The target is a Tctex-type dynein light chain from Amoebozoa.

Target sequence: MSTEIDQPFVVEEILTIIKEAVEISLQNTVYQHKQVPQWTQSIIDHSLKKISELNNKSYKYIVNCLIFQKTGAGFHTASSCLWDSANDGSCSYRWENKSMHCIISVFGCKI

Starting nanobody, numbered sequentially along the chain: DVQLQASGGGSVQAGGSLRLSCVASQNIFEDAAAGWYRQVPGSQRERVALIVFRTPIYAGSVEGRFTISRDNAKNSIYLQMNNLKPEDSAVYYCRAIDGRSYWGQGTQVTVSS

This is the structural model for those sequences.
């Protein structure tokens, strides 16, 4: 039996990480279609790096990042997970400025 | 406390190149987001380039002309600035973000027509 107890998925820690990732990459920006791929990649890389520092070796993580322009059109997104609700978890953070929305979702699956 | 020292500015004609360097007093860039900002008198600092671990991001006005890089062995980041335009004239500041922000003193870049 391992002396290290599996750490649970800690929503508060992950929310802090993804909020920082978004603010570092998007602070003081205006939506620019050609820039969005680099912004999404930087947010994801930041999030994954900081999540890996939480030392939750028993988890695999998925980070999804959406950036879309404010145009007045409606937008809906949804997810469903077929998993172990006692051990697996997710959280999302929604950010916006005058020109765009950003939605970061993190899914953690215990292995 | 971490200190950042920016250098490499100067005067150049339009179309020219400059390479900025920022050296840290401690090994901070390996685990930090870091980059370059610029400011003209009367304006707020604007982001020019930021490197987030392996991912660079650039302002649209410099994309394709500027390249940010990091050398962890030298505790340094760099900004290679090619095809400079008069609009690129500003004081350039390096920044590291690791729980808080650390700023360099700035180095002047002047691009003449």
């Amino acid at each position: 039996m391992s002396t290290e107890i599996d750490q649970p998925f800690v929503v508060e820690e992950i929310l802090t990480i993804i909020k920082e990732a978004v603010e570092i990459s998007l602070q003081n920006t205006v939506y620019q279609h050609k820039q969005v791929p680099q912004w999404t990649q930087s947010i994801i890389d930041h999030s994954l790096k900081k999540i890996s520092e939480l030392n939750n070796k028993s988890y695999k993580y998925i980070v999804n990042c959406l950036i879309f322009q404010k145009t007045g059109a409606g937008f809906h997104t949804a997810s469903s997970c077929l998993w172990d609700s006692a051990n697996d978890g997710s959280c999302s953070y929604r950010w916006e400025n005058k020109s765009m929305h950003c939605i970061i979702s993190v899914f953690g699956c215990k292995i | 406390d971490v200190q950042l020292q920016a250098s490499g500015g100067g005067s150049v004609q339009a179309g020219g190149s400059l390479r900025l360097s920022c050296v840290a007093s401690q090994n901070i860039f390996e685990d930090a987001a870091a980059g370059w900002y610029r400011q003209v008198p009367g304006s707020q600092r604007e982001r020019v380039a930021l490197i987030v671990f392996r991912t660079p991001i650039y302002a649209g006005s410099v994309e394709g002309r500027f390249t940010i890089s990091r050398d962890n062995a030298k505790n340094s980041i760099y900004l290679q600035m090619n095809n400079l335009k008069p609009e690129d004239s500003a004081v350039y500041y390096c920044r590291a973000i690791d729980g808080r922000s650390y700023w360099g003193q700035g180095t002047q870049v002047t691009v003449s027509s």

All structures and binding effects described here are computed predictions rather than measurements.

The starting nanobody is the reference for the first step, A33F/P56E. Its Ala33, in CDR1, rests against target Ile24, while Pro56, in CDR2, grazes target Gln38. What A33F/P56E does to predicted binding is weaken it greatly. The variant has no reliable bound position. A phenyl ring may not fit where a methyl group sat, though the new charge at 56 could also be responsible.

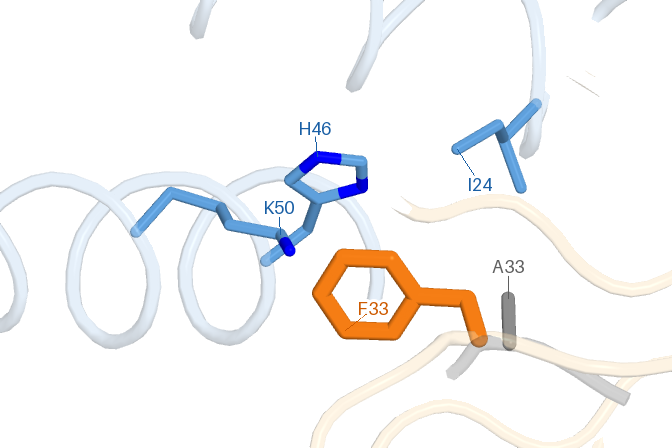
A33F is shown with target Ile24, His46 and Lys50, with the old side chain in gray, the new one in orange and target residues in blue. The close-ups each come from a single predicted structure, whose polar contacts are dashed; some don't hold up in repeat predictions, and the text doesn't count them.

The next step is L50N/Y58R, both in CDR2. Leu50 lies against target Ile24, and the backbone of Tyr58 hydrogen-bonds to target Gln38. This variant, modelled against the target, shows a large loss in affinity. No dependable complex emerges. Polar asparagine is plausibly a poor partner for isoleucine, but its effect cannot be separated from that of the arginine.

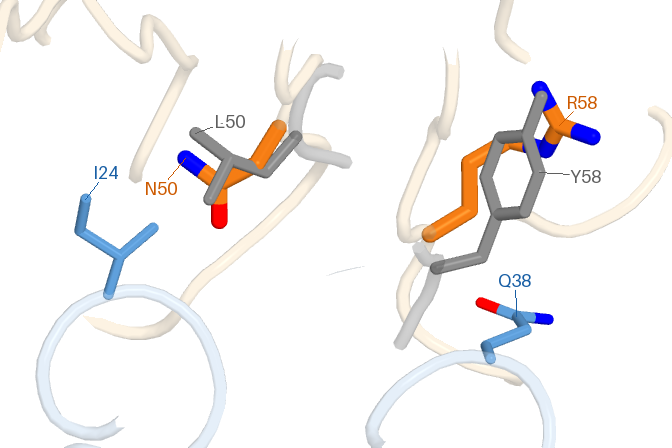
L50N and Y58R are shown with target Ile24 and Gln38.

In F53P/G99A, the CDR2 residue Phe53 starts out packed against target His46 and Lys49, and Gly99 of CDR3 brushes target Glu20. After these mutations, the binder is predicted to hold the target far more loosely than the reference does. Its placement becomes uncertain. Proline removes a broad packing surface, and both substitutions restrict the backbone, which may distort their loops.

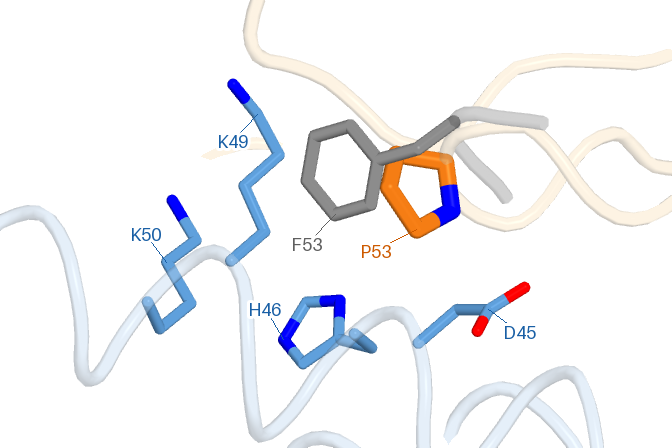
F53P is shown with target Asp45, His46, Lys49 and Lys50.

F53G/T55I changes the same phenylalanine together with Thr55, a CDR2 residue that sits against target Gln41 and Ser42 and hydrogen-bonds to target Asp45. Relative to the reference, the pair makes the computed interaction much weaker. The binding geometry is unresolved. Glycine has no side chain to pack and isoleucine has no hydroxyl to offer, so neighboring anchors are probably lost together.

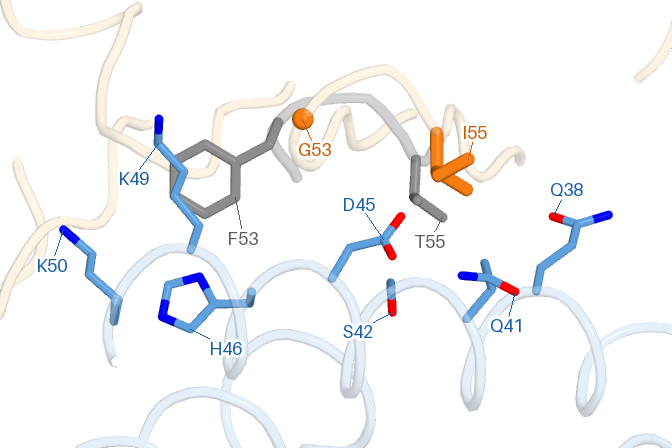
F53G and T55I are shown with target Gln38, Gln41, Ser42, Asp45, His46, Lys49 and Lys50.

F53L/Y58D puts leucine in place of the ring beside target His46 and Lys49, and aspartate where the binder backbone bonds to target Gln38. In this variant, predicted recognition of the target is much poorer. No convincing arrangement is found. Leucine may be an inadequate substitute for a flat ring, or position 58 may tolerate charge badly.

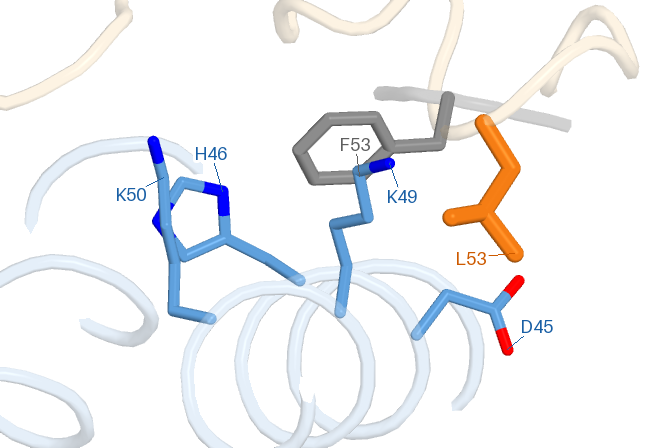
F53L is shown with target Asp45, His46, Lys49 and Lys50.

D31N/F53L combines that leucine with a CDR1 mutation. Asp31 lies near target Glu53, a like charge, and Phe53 is the binder's contact with target His46 and Lys49. For this variant, the predicted affinity declines. The complex is again poorly defined. Removing a repulsive charge should help in principle, so suspicion falls on the missing ring.

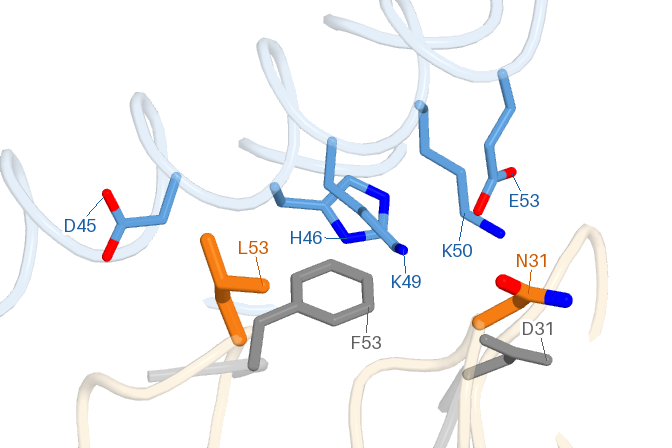
D31N and F53L are shown with target Asp45, His46, Lys49, Lys50 and Glu53.

Y58K/G99D places charges at Tyr58, whose backbone bonds to target Gln38, and at Gly99, on the edge of target Glu20. The predicted effect on binding is to weaken it. There is no trustworthy pose to inspect. Aspartate could be repelled by Glu20, and lysine, like the arginine and aspartate before it, gives up the ring at 58. The reference is still the starting nanobody.

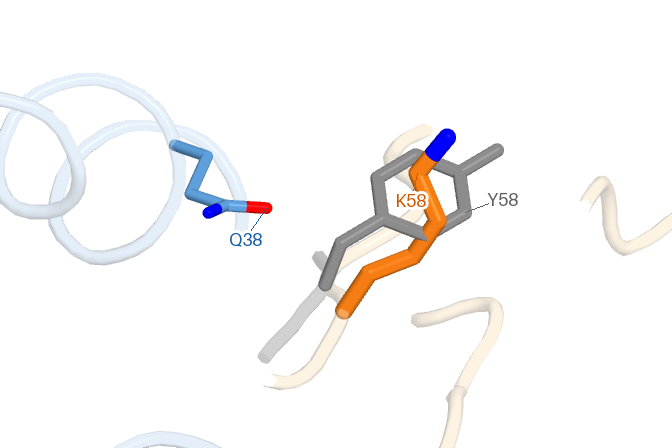
Y58K is shown with target Gln38.

D31N/P56I neutralizes the aspartate near target Glu53 and replaces the proline that skims target Gln38. Set against the target, the variant shows a computed gain in affinity and becomes the reference. Asn31 hydrogen-bonds to target Lys49 and makes a backbone hydrogen bond with target Lys50, while Ile56 remains peripheral. In CDR3, Ile97 now packs against target Glu20 and Asp98 forms a salt bridge with target Lys50. Binder Phe53 trades target His46 for Asp45, and the bonds from binder Tyr58 to target Gln38 and from framework Glu63 to target Gln35 disappear. Relief of repulsion is a likely contributor, although removing proline may also let CDR2 settle differently.

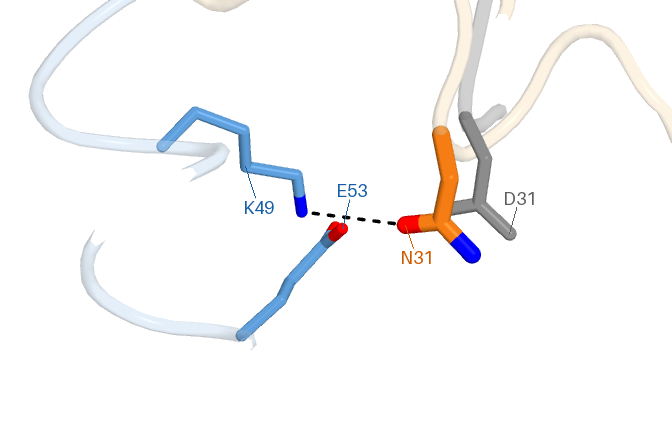
D31N is shown with target Lys49 and Glu53.

On this background comes I57E/R95L. Ile57 of CDR2 nestles against target Gln38, Trp39 and Ser42, whereas Arg95 of CDR3 has no lasting target contact. After I57E/R95L, the binder is expected to hold on far more loosely than the reference does. It finds no well-defined position. Burying a carboxylate beside tryptophan is probably costly, and losing Arg95 might disturb the nanobody itself.

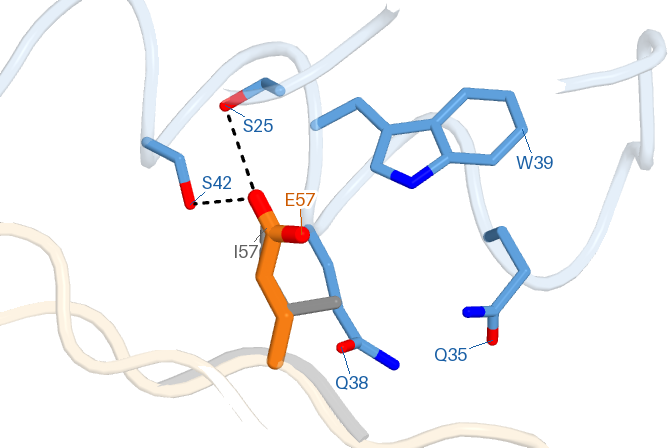
I57E is shown with target Ser25, Gln35, Gln38, Trp39 and Ser42.

F53Y/I57M alters Phe53, now against target Asp45 and Lys49, and Ile57, against target Gln38, Trp39 and Ser42. Relative to the reference, it makes the predicted interaction stronger, and both mutations are carried forward. Tyr53 and Met57 keep their predecessors' partners. Around them, binder Arg54 gains a salt bridge and Thr55 a backbone hydrogen bond, both with target Asp45. Binder Tyr58 recovers its backbone bond to target Gln38, while Leu50 eases away from target Ile24. Keeping the ring and adding a flexible nonpolar chain may seat CDR2 better on the target helix, though neither mutation can be credited alone.

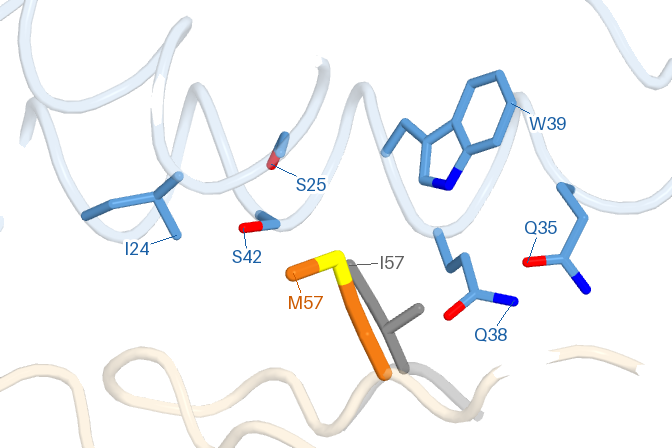
I57M is shown with target Ile24, Ser25, Gln35, Gln38, Trp39 and Ser42.

The following step is T55I/Y58F. Thr55 packs on target Gln41 and Ser42 and bonds to target Asp45 through both side chain and backbone. Tyr58 has its backbone bond to target Gln38. In the T55I/Y58F variant, modelled recognition is much poorer. Ile55 retains the packing but loses the bonds to Asp45. Phe58 loses the bond to Gln38 and only grazes target Gln35, and renewed contact between binder Leu50 and target Ile24 does not compensate. The likeliest cause is a nonpolar group replacing the hydroxyl that served Asp45.

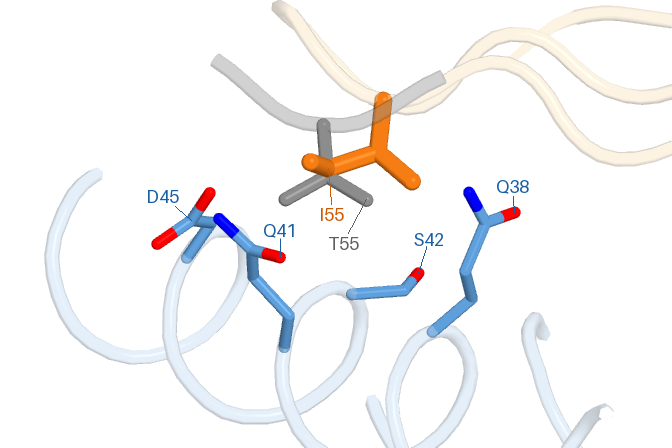
T55I is shown with target Gln38, Gln41, Ser42 and Asp45.

T55S/G99Q trims the methyl group from Thr55, the partner of target Gln41, Ser42 and Asp45, and enlarges Gly99, whose backbone now bonds to target Glu20. The computed affinity declines sharply. Ser55 keeps the threonine's contacts and adds a hydrogen bond to the backbone of Gln41. Gln99, however, loses the bond to Glu20, and binder Ile97 no longer packs there. The visible damage is thus in CDR3, although the missing methyl may matter too.

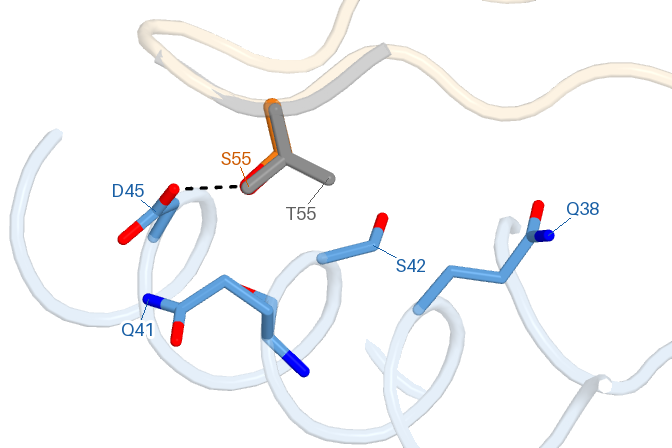
T55S is shown with target Gln38, Gln41, Ser42 and Asp45.

N31R/L50P changes Asn31, which packs against and hydrogen-bonds to target Lys49, and Leu50, now only lightly touching target Ile24. What the pair does to binding, as predicted, is weaken it severely. The binder cannot be placed reliably. Arginine could be repelled by Lys49, and proline may disrupt the strand leading into CDR2.

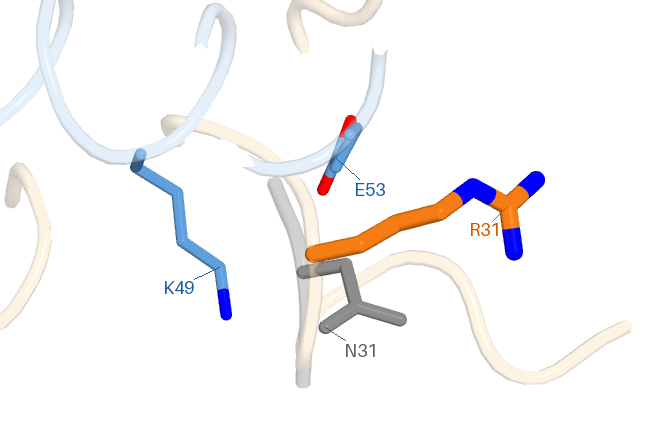
N31R is shown with target Lys49 and Glu53.

N31H/G99N again replaces the asparagine bonded to target Lys49, along with the glycine bonded to target Glu20. Modelled against the target, this variant shows a loss in affinity. Asn99 preserves the backbone bond, but His31 merely brushes target Lys49 and Glu53. The lost hydrogen bond suggests that the ring cannot reproduce the geometry of the smaller amide.

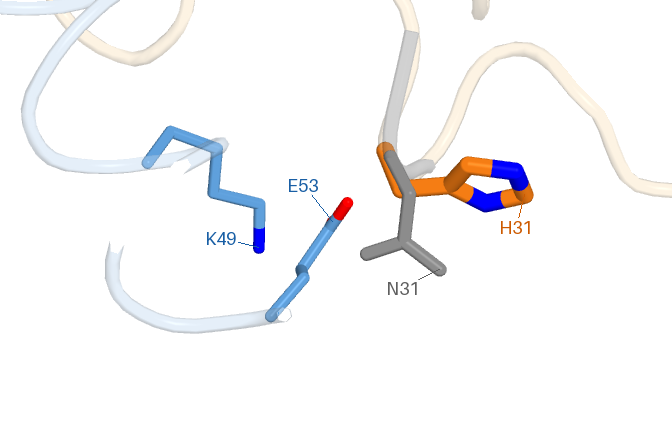
N31H is shown with target Lys49 and Glu53.

In L50T/D98Q, the outgoing residues are Leu50, at the margin of target Ile24, and Asp98, which pairs with target Lys50 but also lies near the like charge of target Glu53. After these mutations, the predicted hold is far looser than that of the reference. No credible complex results. The salt bridge may be worth more than the repulsion costs. However, every replacement of Leu50 so far has accompanied an undefined pose, so that leucine may also support the loop.

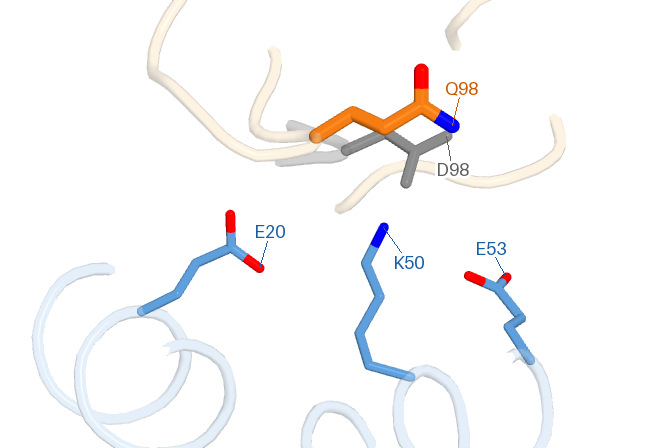
D98Q is shown with target Glu20, Lys50 and Glu53.

T55F/M57H introduces rings at Thr55, bonded to target Asp45, and Met57, packed against target Gln38, Trp39 and Ser42. Relative to the reference, the expected interaction is much weaker. The bound arrangement is unclear. Phenylalanine cannot replace the hydroxyl and may crowd the helix, while histidine is stiffer and more polar than methionine.

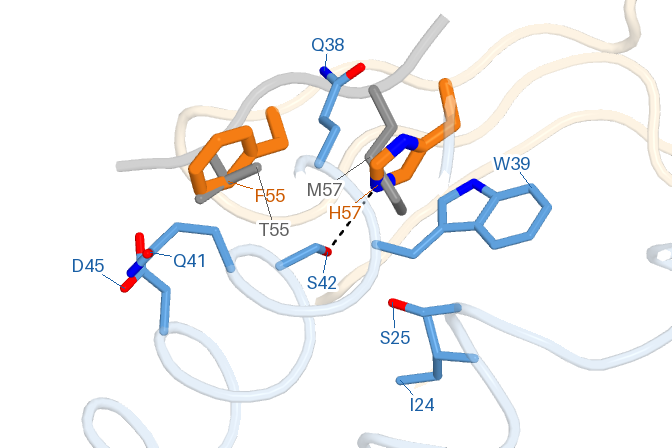
T55F and M57H are shown with target Ile24, Ser25, Gln38, Trp39, Gln41, Ser42 and Asp45.

T55H/I56Q changes the same threonine at target Asp45 and its neighbor Ile56, which just reaches target Gln38. In this variant, predicted recognition is far poorer. His55 still packs on target Gln41 and Ser42 and hydrogen-bonds to Asp45, but its backbone bond is gone. Gln56 gains a backbone bond to Gln38 as binder Tyr58 loses its own, and binder Leu50 returns to target Ile24. The larger residue at 55 may displace the loop, so that hydrogen-bonding ability alone is insufficient.

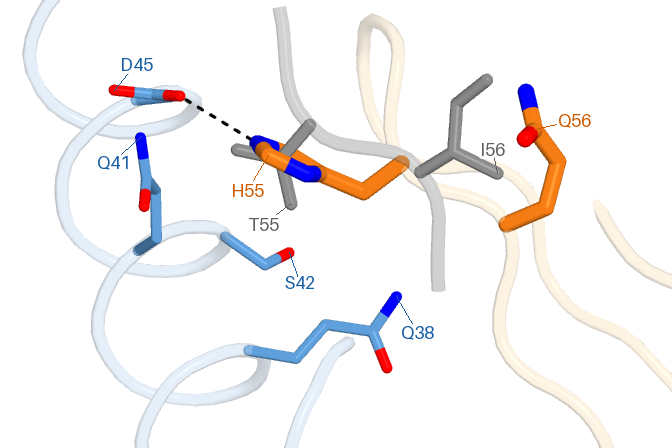
T55H and I56Q are shown with target Gln38, Gln41, Ser42 and Asp45.

A34V/Y58F pairs a mutation at Ala34, a CDR1 residue with no persistent target contact, with removal of the hydroxyl from Tyr58, whose backbone bonds to target Gln38. For this variant, the predicted affinity improves, and it becomes the reference. Val34 stays clear of the target and Phe58 keeps the backbone bond, so the contacts do not explain the gain. Valine might improve packing within the nanobody. The result also supports attributing the earlier T55I/Y58F loss mainly to Ile55.

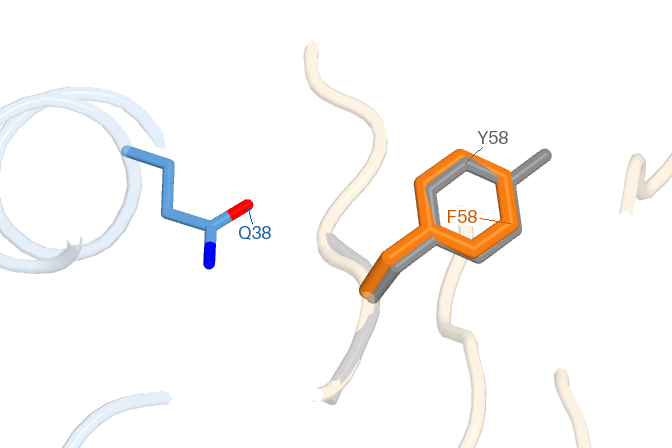
Y58F is shown with target Gln38.

The best design overall is therefore D31N/A34V/F53Y/P56I/I57M/Y58F. It is predicted to bind far better than the starting nanobody, with moderate confidence in the modelled interface.

Final sequence: DVQLQASGGGSVQAGGSLRLSCVASQNIFENAAVGWYRQVPGSQRERVALIVYRTIMFAGSVEGRFTISRDNAKNSIYLQMNNLKPEDSAVYYCRAIDGRSYWGQGTQVTVSS

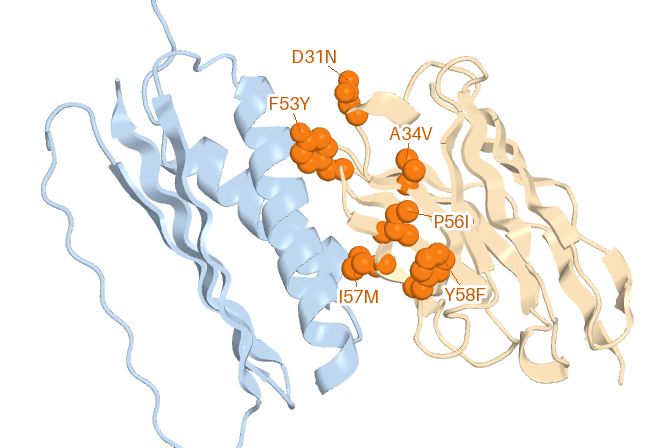
The whole final complex is shown with the target in pale blue, the binder in pale orange and the side chains that differ from the start as orange spheres.

The predictions favor a binder whose CDR2 lies closely along the target's helical surface from Gln38 to Lys49. Target Asp45 is central, taking hydrogen bonds from binder Thr55 and a salt bridge from Arg54. The preferred side chains around them are valine at 52 against target Ser42 and His46, an aromatic ring at 53 against target Asp45 and Lys49, and a nonpolar chain such as methionine at 57 beside target Trp39. Position 58 bonds to target Gln38 through its backbone and does well as tyrosine or phenylalanine.

Outside CDR2, the models favor a small neutral amide at 31 for target Lys49, aspartate at 98 for target Lys50, and isoleucine at 97 with glycine at 99 near target Glu20. Framework Arg47, never varied, bonds to the backbone of target Ile24 and Ser25.

The predictions argue against bulky or nonpolar replacements for Thr55, loss of the ring at 53, charge at 57 or 58, large residues at 31 or 33, and replacement of Leu50, Asp98 or Gly99. Because every mutation was tested in a pair, these preferences are inferences, best supported where several variants agree.